# Binder mutations against 50S ribosomal protein L31e

The target is 50S ribosomal protein L31e from Eubacteriales.

Target sequence: MRIYIREKTGRKFNIPVPLSIAGAACKIANFVFKRVDKHIDAQTKEILDCIDFNELAKSLRYLKGYKGLKLVEVKSQQGDEVTIIL

Starting binder, a 91-residue minibinder: ENAKERMRRDFKNKFDELRKEAKSKLQKEYVDKSSEFVMLVLSGESSDEEEERVVREIDKIAENMKSESDKNFAYGVIMDIYNVLMKPILQ

The predicted pose of the binder on its target:
């Protein structure tokens, strides 16, 4: 699984996540983000609010064989983008 | 070592560190229950219902925290979990 982040400044990140940990990582992220709001800027919070990490974790159980499938594509109002691809 | 074993080790080391730093009974309980949740999730053998129950227990411990010292420690635990989770991204 890969997470592509494009900041409005044009900076880009390409983050590989092994499928063996992707489901667990989504569940832990869901736990963290529901309890952390003071240290997240408004743009990051806008993007995180659009991602349902519980549903993403469930979907990964059924979609592991679909390499290249785009699971998430989110854009903030300021032009930040996040894309999650299997 | 595979990515799952490395993540389990990184979280175990962090929770061991946090357990040593915990001072109050509530701080110790919060670390212990947060560790239980993370390790349960990483096992891959737990049901969603089991995981949700442990999360509710974590939240109950936090609700019992009345001092700012306890509340700040609990938030620090959450931030440390975030940092361990995001460690590969910080490279």
């Amino acid at each position: 699984m890969r997470i592509y982040i494009r900041e409005k400044t044009g900076r880009k990140f390409n983050i590989p996540v092994p499928l063996s940990i992707a489901g667990a990582a989504c569940k832990i992220a869901n736990f963290v983000f529901k309890r952390v709001d003071k240290h997240i800027d408004a743009q990051t919070k806008e993007i995180l609010d659009c991602i349902d990490f519980n549903e993403l974790a469930k979907s990964l159980r059924y979609l592991k064989g679909y390499k290249g499938l785009k699971l998430v594509e989110v854009k903030s109002q300021q032009g930040d983008e996040v894309t999650i691809i299997l | 070592e595979n990515a799952k074993e490395r993540m389990r080790r990184d979280f175990k080391n962090k929770f061991d560190e946090l357990r040593k730093e915990a001072k109050s009974k509530l701080q110790k309980e919060y670390v212990d229950k947060s560790s239980e949740f993370v390790m349960l999730v990483l096992s891959g053998e737990s049901s969603d219902e089991e995981e949700e129950r442990v999360v509710r227990e974590i939240d109950k411990i936090a609700e019992n925290m009345k001092s700012e010292s306890d509340k700040n420690f609990a938030y620090g635990v959450i931030m440390d979990i975030y940092n361990v989770l995001m460690k590969p991204i910080l490279q």

All structures and binding effects described here are predicted by computation, not measured in a laboratory.

## 1. Alanine 3 to tryptophan, isoleucine 81 to leucine

This variant is predicted to bind no differently from the starting binder, which remains the working design. On binder helix 1, Trp3 meets the same target residues as alanine, Pro18 and Ile21, despite its bulk. On helix 4, Leu81 only grazes target Phe31 and Val32, where isoleucine rested against Val32. Binder Ile78 also loses Val32, while Leu85 and Met86 gain target Phe33, so these changes may cancel.

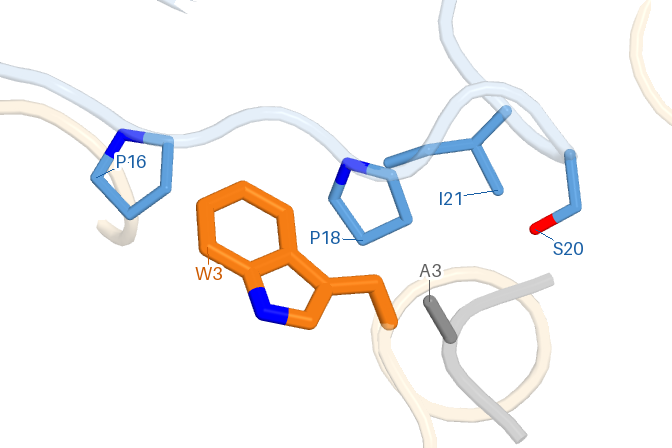
Alanine 3 to tryptophan near target Pro18 and Ile21, with the old side chain gray, the new one orange and target residues blue. Dashes in these pictures mark polar contacts in a single prediction; the text follows the consensus of the predictions, so the two can differ.

## 2. Methionine 79 to glutamine, isoleucine 89 to valine

With these mutations installed, the binder is expected to prove equivalent, and the working design stands. Both lie on helix 4. Polar Gln79 gives up methionine's contact with target Val36 and just brushes His39, while the smaller Val89 still reaches target Ile15. The methionine contact appears dispensable.

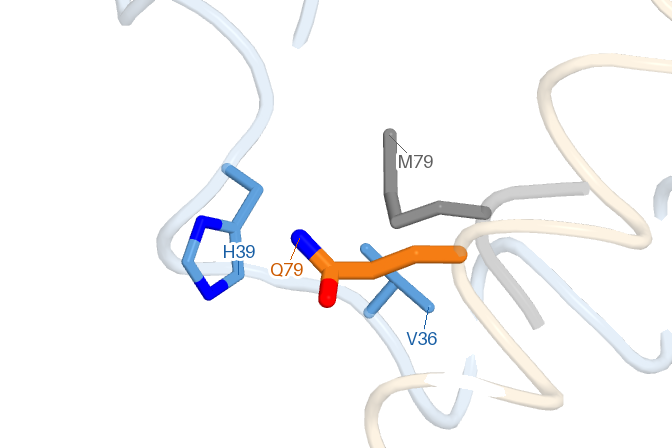
Methionine 79 to glutamine beside target Val36 and His39.

## 3. Phenylalanine 11 to leucine, tyrosine 75 to proline

Once these mutations are made, the modelled binder grips about as tightly as the working design, which is retained. Leu11, on helix 1, hardly reaches target Ile28, against which phenylalanine lay. On helix 4, Pro75 still touches target His39 but loses tyrosine's hydrogen bond to it and the contact with Val36. Neither aromatic ring seems essential.

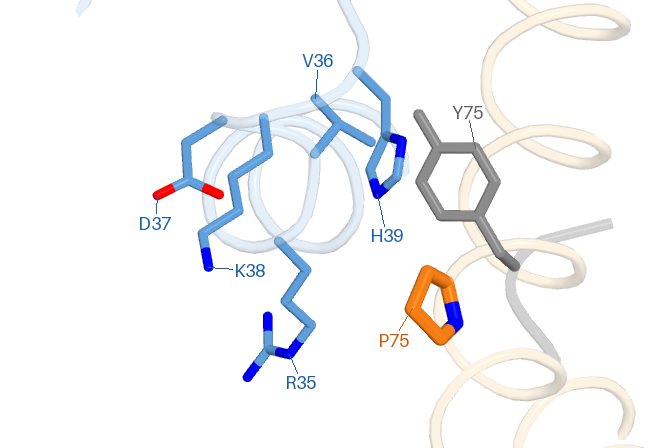
Tyrosine 75 to proline beside target residues Arg35 through His39.

## 4. Glutamate 51 to arginine, tyrosine 75 to methionine

Predicted affinity is neither appreciably gained nor lost, so neither mutation is kept. On helix 3, Arg51 replaces a salt bridge to target Lys27 with a nearby like charge, and binder Asp48 loses its bridge to that lysine too. Met75 retains only a packing contact with target His39. Salt bridges exposed to water often contribute little, which could explain the tolerance.

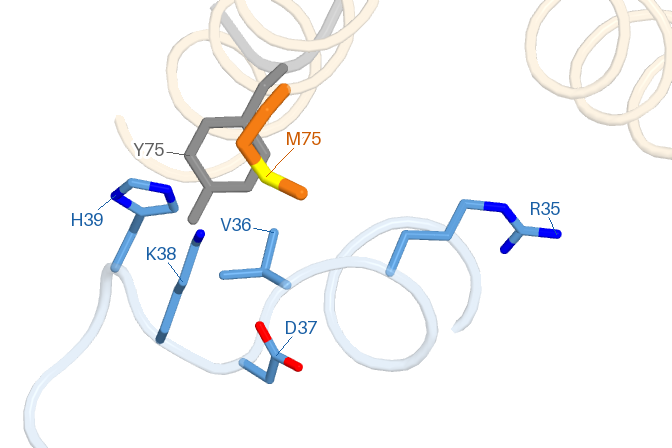
Tyrosine 75 to methionine near target Val36 and His39.

## 5. Phenylalanine 37 to tyrosine, valine 55 to methionine

These mutations leave computed affinity essentially unchanged and are set aside. Tyr37, on helix 2, and Met55, on helix 3, both lie against target Phe31, as their predecessors do. The added hydroxyl and the longer chain find no new partner.

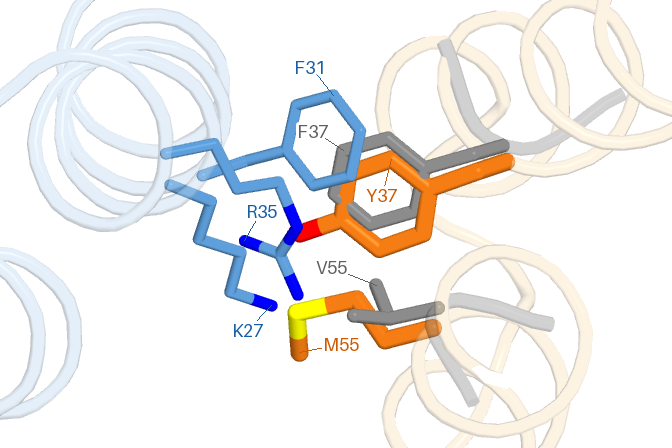
Phenylalanine 37 to tyrosine and valine 55 to methionine, with target Lys27, Phe31 and Arg35.

## 6. Valine 38 to glutamate, tyrosine 82 to valine

This variant is predicted to be a far weaker binder and is discarded. No reliable bound arrangement emerges. In the working design, Val38 on helix 2 skims target Ile28, and Tyr82 on helix 4 covers target Val32 and Phe33. Glutamate brings charge toward a nonpolar surface, while valine is short and less suited to a helix. Either could be responsible.

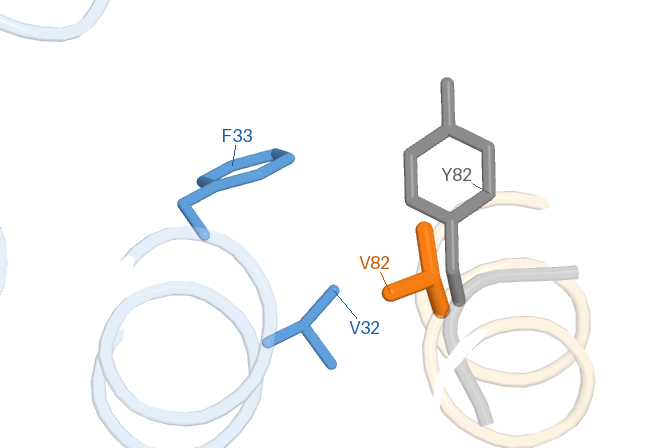
Tyrosine 82 to valine near target Val32 and Phe33, with the variant laid onto the earlier design's pose.

## 7. Alanine 74 to valine, tyrosine 75 to lysine

With this pair installed, predicted binding is equivalent, and the working design is unchanged. Binder position 74, on helix 4, makes no consistent target contact with either side chain. Lys75 trades tyrosine's contacts with target Val36 and His39 for a salt bridge to Asp37, and binder Met79 loses Val36. Position 75 appears to accept very different chemistries.

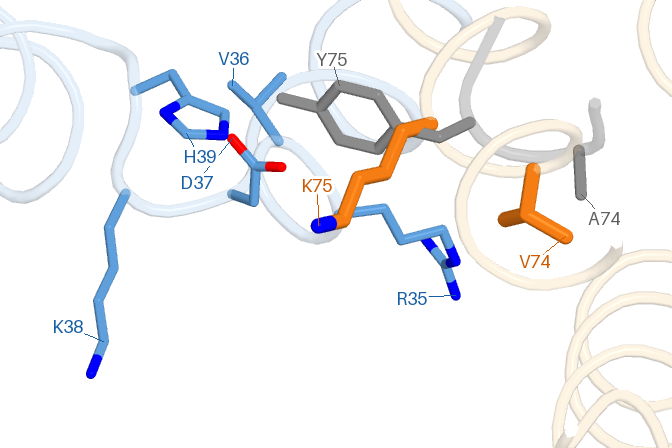
Alanine 74 to valine and tyrosine 75 to lysine beside target residues Arg35 through His39.

## 8. Leucine 42 to proline, leucine 85 to glutamate

Once these mutations are made, the binder is expected to grip far more loosely, and both are dropped. The complex cannot be modelled with confidence. In the working design, Leu42 on helix 2 contacts target Ile28, and Leu85 on helix 4 nestles among target Ala25, Ile28 and Ala29. Proline may distort its helix, and glutamate would bury a charge without a partner. Their effects cannot be separated.

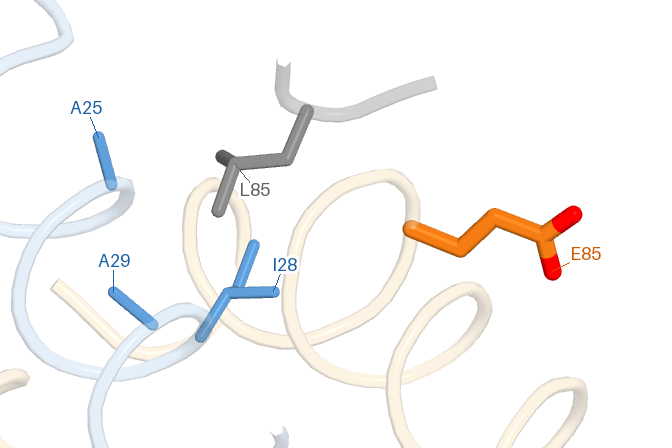
Leucine 85 to glutamate near target Ala25, Ile28 and Ala29, with the variant laid onto the earlier design's pose.

## 9. Leucine 42 to valine, tyrosine 82 to leucine

Predicted affinity is gained, and this variant becomes the working design. Val42 only brushes target Ala24 and Ile28, where leucine pressed on Ile28. Leu82 keeps tyrosine's partners, target Val32 and Phe33, while binder Lys4 loses target Ile21. Smaller nonpolar side chains might let the helices settle better, but the contacts do not explain the gain or show which mutation supplies it.

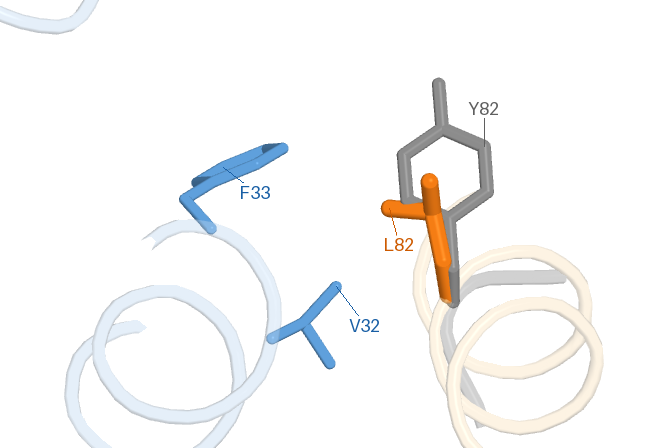
Tyrosine 82 to leucine beside target Val32 and Phe33.

## 10. Valine 41 to methionine, leucine 85 to arginine

These mutations sharply lower computed affinity and are not kept. The binder shifts on the target. Position 41, on helix 2, leaves target Ala24, Lys27 and Ile28 for Phe13 and Asn14. Arg85 leaves the nonpolar site of Leu85 for target Ile5, Glu7 and Phe13, forming a salt bridge with Glu7. Binder Asp48 and Ile89 also lose their partners. Plausibly the original site cannot house a charge, though methionine may contribute.

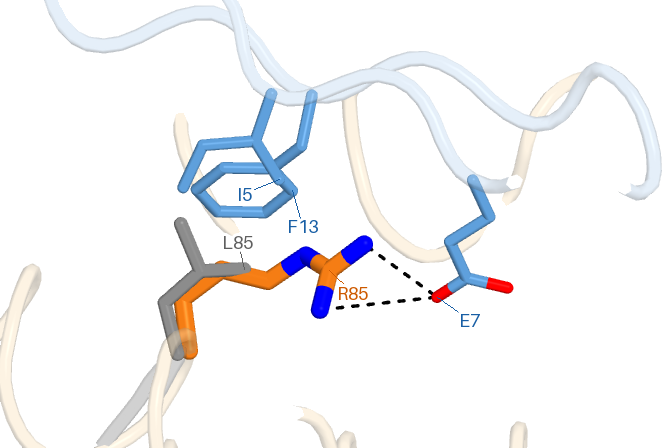
Leucine 85 to arginine near target Ile5, Glu7 and Phe13, with the old binder laid onto the new pose.

## 11. Valine 41 to phenylalanine, isoleucine 81 to tyrosine

This variant is predicted to be a weaker binder, so the working design stands. Phe41 keeps target Lys27 and Ile28 but loses Ala24. Tyr81 adds target Phe31 to its Val32 contact, while binder Ile78 loses Phe31 and Asp48 loses its bridge to target Lys27. One or both rings may crowd the target helix and displace neighboring side chains.

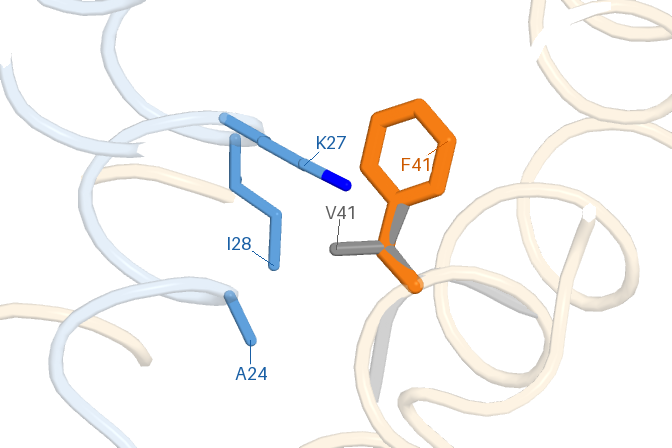
Valine 41 to phenylalanine beside target Ala24, Lys27 and Ile28.

## 12. Isoleucine 78 to aspartate, leucine 85 to phenylalanine

With these mutations installed, predicted binding is inferior, and neither is carried forward. Ile78, on helix 4, spans target Phe31, Val32, Arg35 and Val36, whereas aspartate touches only Arg35. Phe85 keeps all of leucine's partners. Lost hydrophobic cover at position 78 is the likelier cause, although the ring at 85 may also carry a cost.

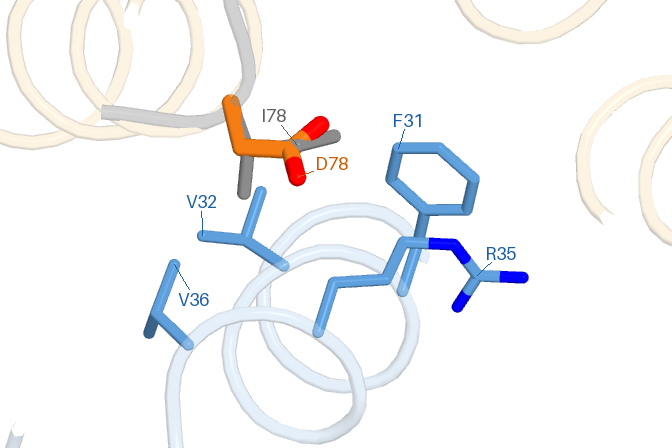
Isoleucine 78 to aspartate beside target Phe31, Val32, Arg35 and Val36.

## 13. Valine 55 to methionine, isoleucine 58 to valine

Once these mutations are made, the modelled grip is about as tight as before, and the working design is retained. Both helix 3 residues stay on target Phe31, and Met55 also reaches Arg35. As in variant 5, the side chains around this ring seem free to vary somewhat in size.

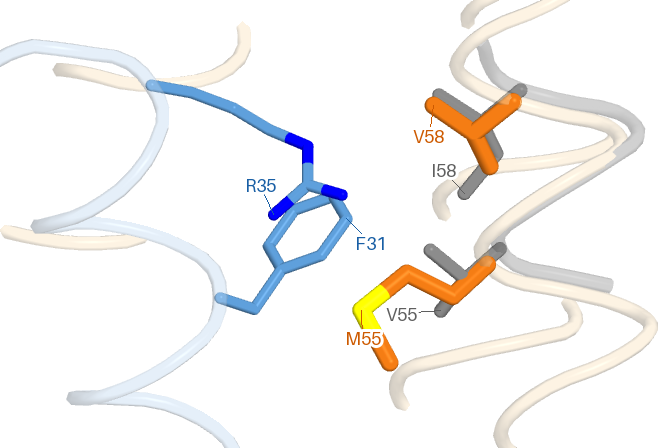
Valine 55 to methionine and isoleucine 58 to valine beside target Phe31 and Arg35.

## 14. Phenylalanine 37 to histidine, valine 41 to aspartate

Much of the predicted affinity is lost, and the variant is discarded. It has no dependable bound structure. Histidine offers target Phe31 a more polar ring than phenylalanine does. Aspartate puts a charge where valine meets target Ala24, Lys27 and Ile28, and the lysine may not repay the cost of shedding water there. This pair alone cannot apportion the loss.

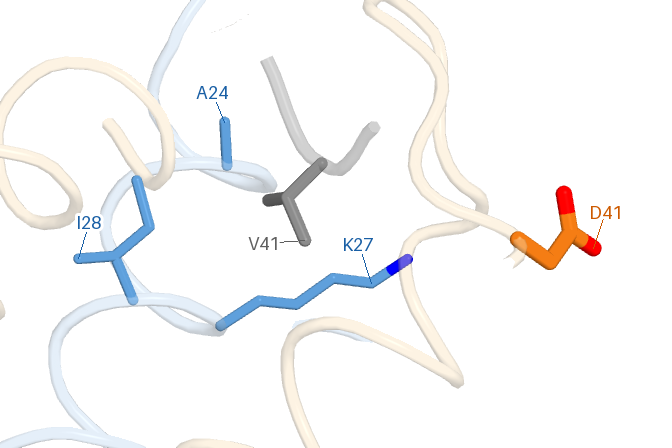
Valine 41 to aspartate near target Ala24, Lys27 and Ile28, with the variant laid onto the earlier design's pose.

## 15. Alanine 3 to serine, leucine 82 to phenylalanine

These mutations leave computed affinity about the same and are set aside. Ser3 keeps alanine's contact with target Pro18 and adds Ile21. Phe82 covers target Val32 and Phe33, just as leucine does. Position 3 seems indifferent to size, while position 82 accepts either large hydrophobic residue.

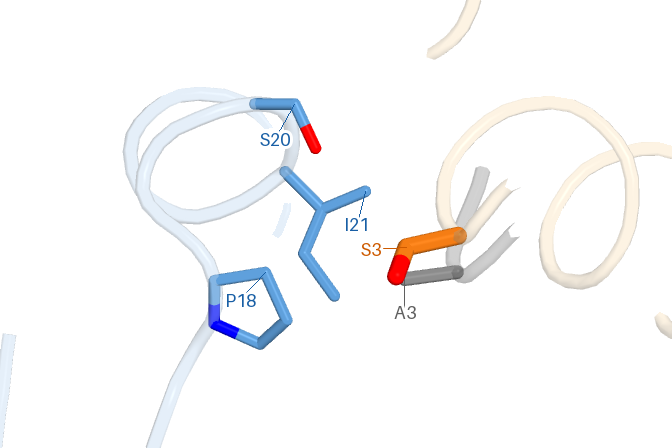
Alanine 3 to serine beside target Pro18, Ser20 and Ile21.

## 16. Phenylalanine 37 to histidine, proline 88 to asparagine

This variant is predicted to be a stronger binder and becomes the working design. His37 still lies against target Phe31, which points to aspartate as the main liability in variant 14. Near the end of helix 4, Asn88 grazes target Ile21, where proline had no steady contact. Binder Ile89 moves from target Ile15 to Ala25, and Leu90 takes over Ile15. Removing proline may free the helix end to repack, but neither mutation is tested alone.

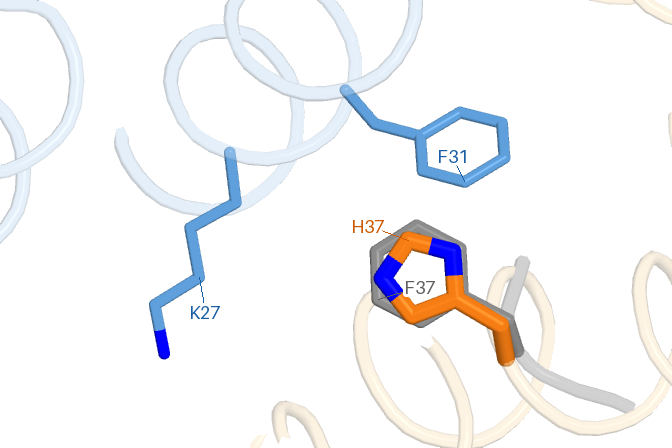
Phenylalanine 37 to histidine beside target Lys27 and Phe31.

## 17. Valine 41 to alanine, valine 42 to isoleucine

With this pair installed, the binder is expected to prove equivalent, so the working design stays. Ala41 keeps target Lys27 but loses Ala24 and Ile28, and Ile42 only skims Ala24. Binder Met7 gains target Ala24, and Glu51 settles against target Lys27 as Asp48 loses its bridge. Neighbors may compensate for a smaller residue at 41.

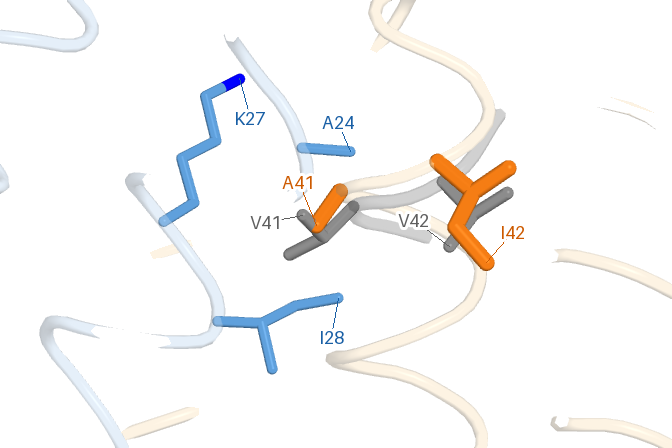
Valine 41 to alanine and valine 42 to isoleucine beside target Ala24, Lys27 and Ile28.

## 18. Leucine 82 to serine, isoleucine 89 to glutamine

Once these mutations are made, the binder is predicted to grip far more loosely, and both are dropped. Ser82 keeps target Val32 but loses Phe33, and Gln89 moves from target Ala25 to Val17. Both replace hydrophobic side chains with polar ones. Variant 6 also shortens position 82, suggesting that reach matters there, though glutamine may share the responsibility.

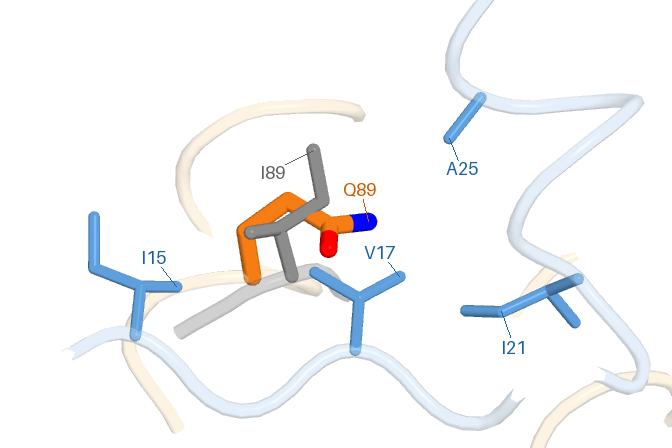
Isoleucine 89 to glutamine near target Ile15, Val17, Ile21 and Ala25.

## The final design and what the target favors

Variant 16 is the best overall, with a confidently modelled interface and far stronger predicted binding than the starting binder. It carries phenylalanine 37 to histidine, leucine 42 to valine, tyrosine 82 to leucine and proline 88 to asparagine.

Final sequence: ENAKERMRRDFKNKFDELRKEAKSKLQKEYVDKSSEHVMLVVSGESSDEEEERVVREIDKIAENMKSESDKNFAYGVIMDILNVLMKNILQ

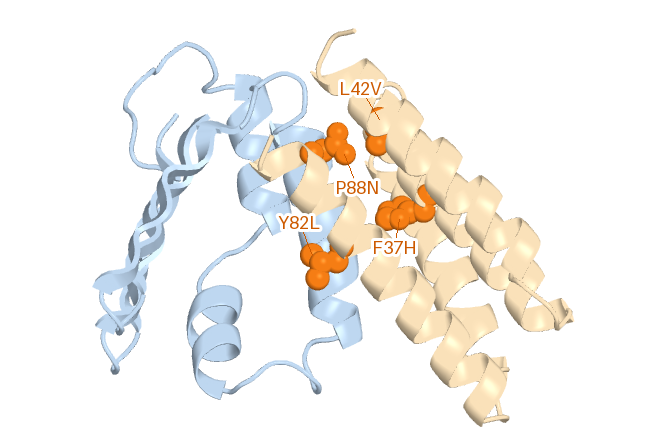
The final complex, with the target pale blue, the binder pale orange and side chains that differ from the start as orange spheres.

Because the mutations come in pairs, preferences at single positions are inferences. The predictions favor hydrophobic cover of the target helix from Ala24 to Val36, chiefly by binder helix 4. Ile78 spans target Phe31, Val32 and Val36, with binder Ile81 also on Val32. Position 82 suits leucine or phenylalanine, long enough to reach target Phe33, and Leu85 fits among target Ala25, Ile28 and Ala29. With asparagine at 88, binder Ile89 and Leu90 extend the cover to target Ala25 and Ile15.

On binder helix 2, the predictions favor valine or alanine at 41 and valine or isoleucine at 42. Target Phe31 accepts several rings at binder position 37 and modest aliphatic changes at 55 and 58. Binder positions 3, 75 and 79 are permissive, and the salt bridges to target Lys27 appear optional.

The changes to avoid are those that accompany predicted losses: charge at binder positions 38, 41, 78 or 85, proline at 42, bulky side chains at 41 and 81, short ones at 82, and possibly a polar residue at 89.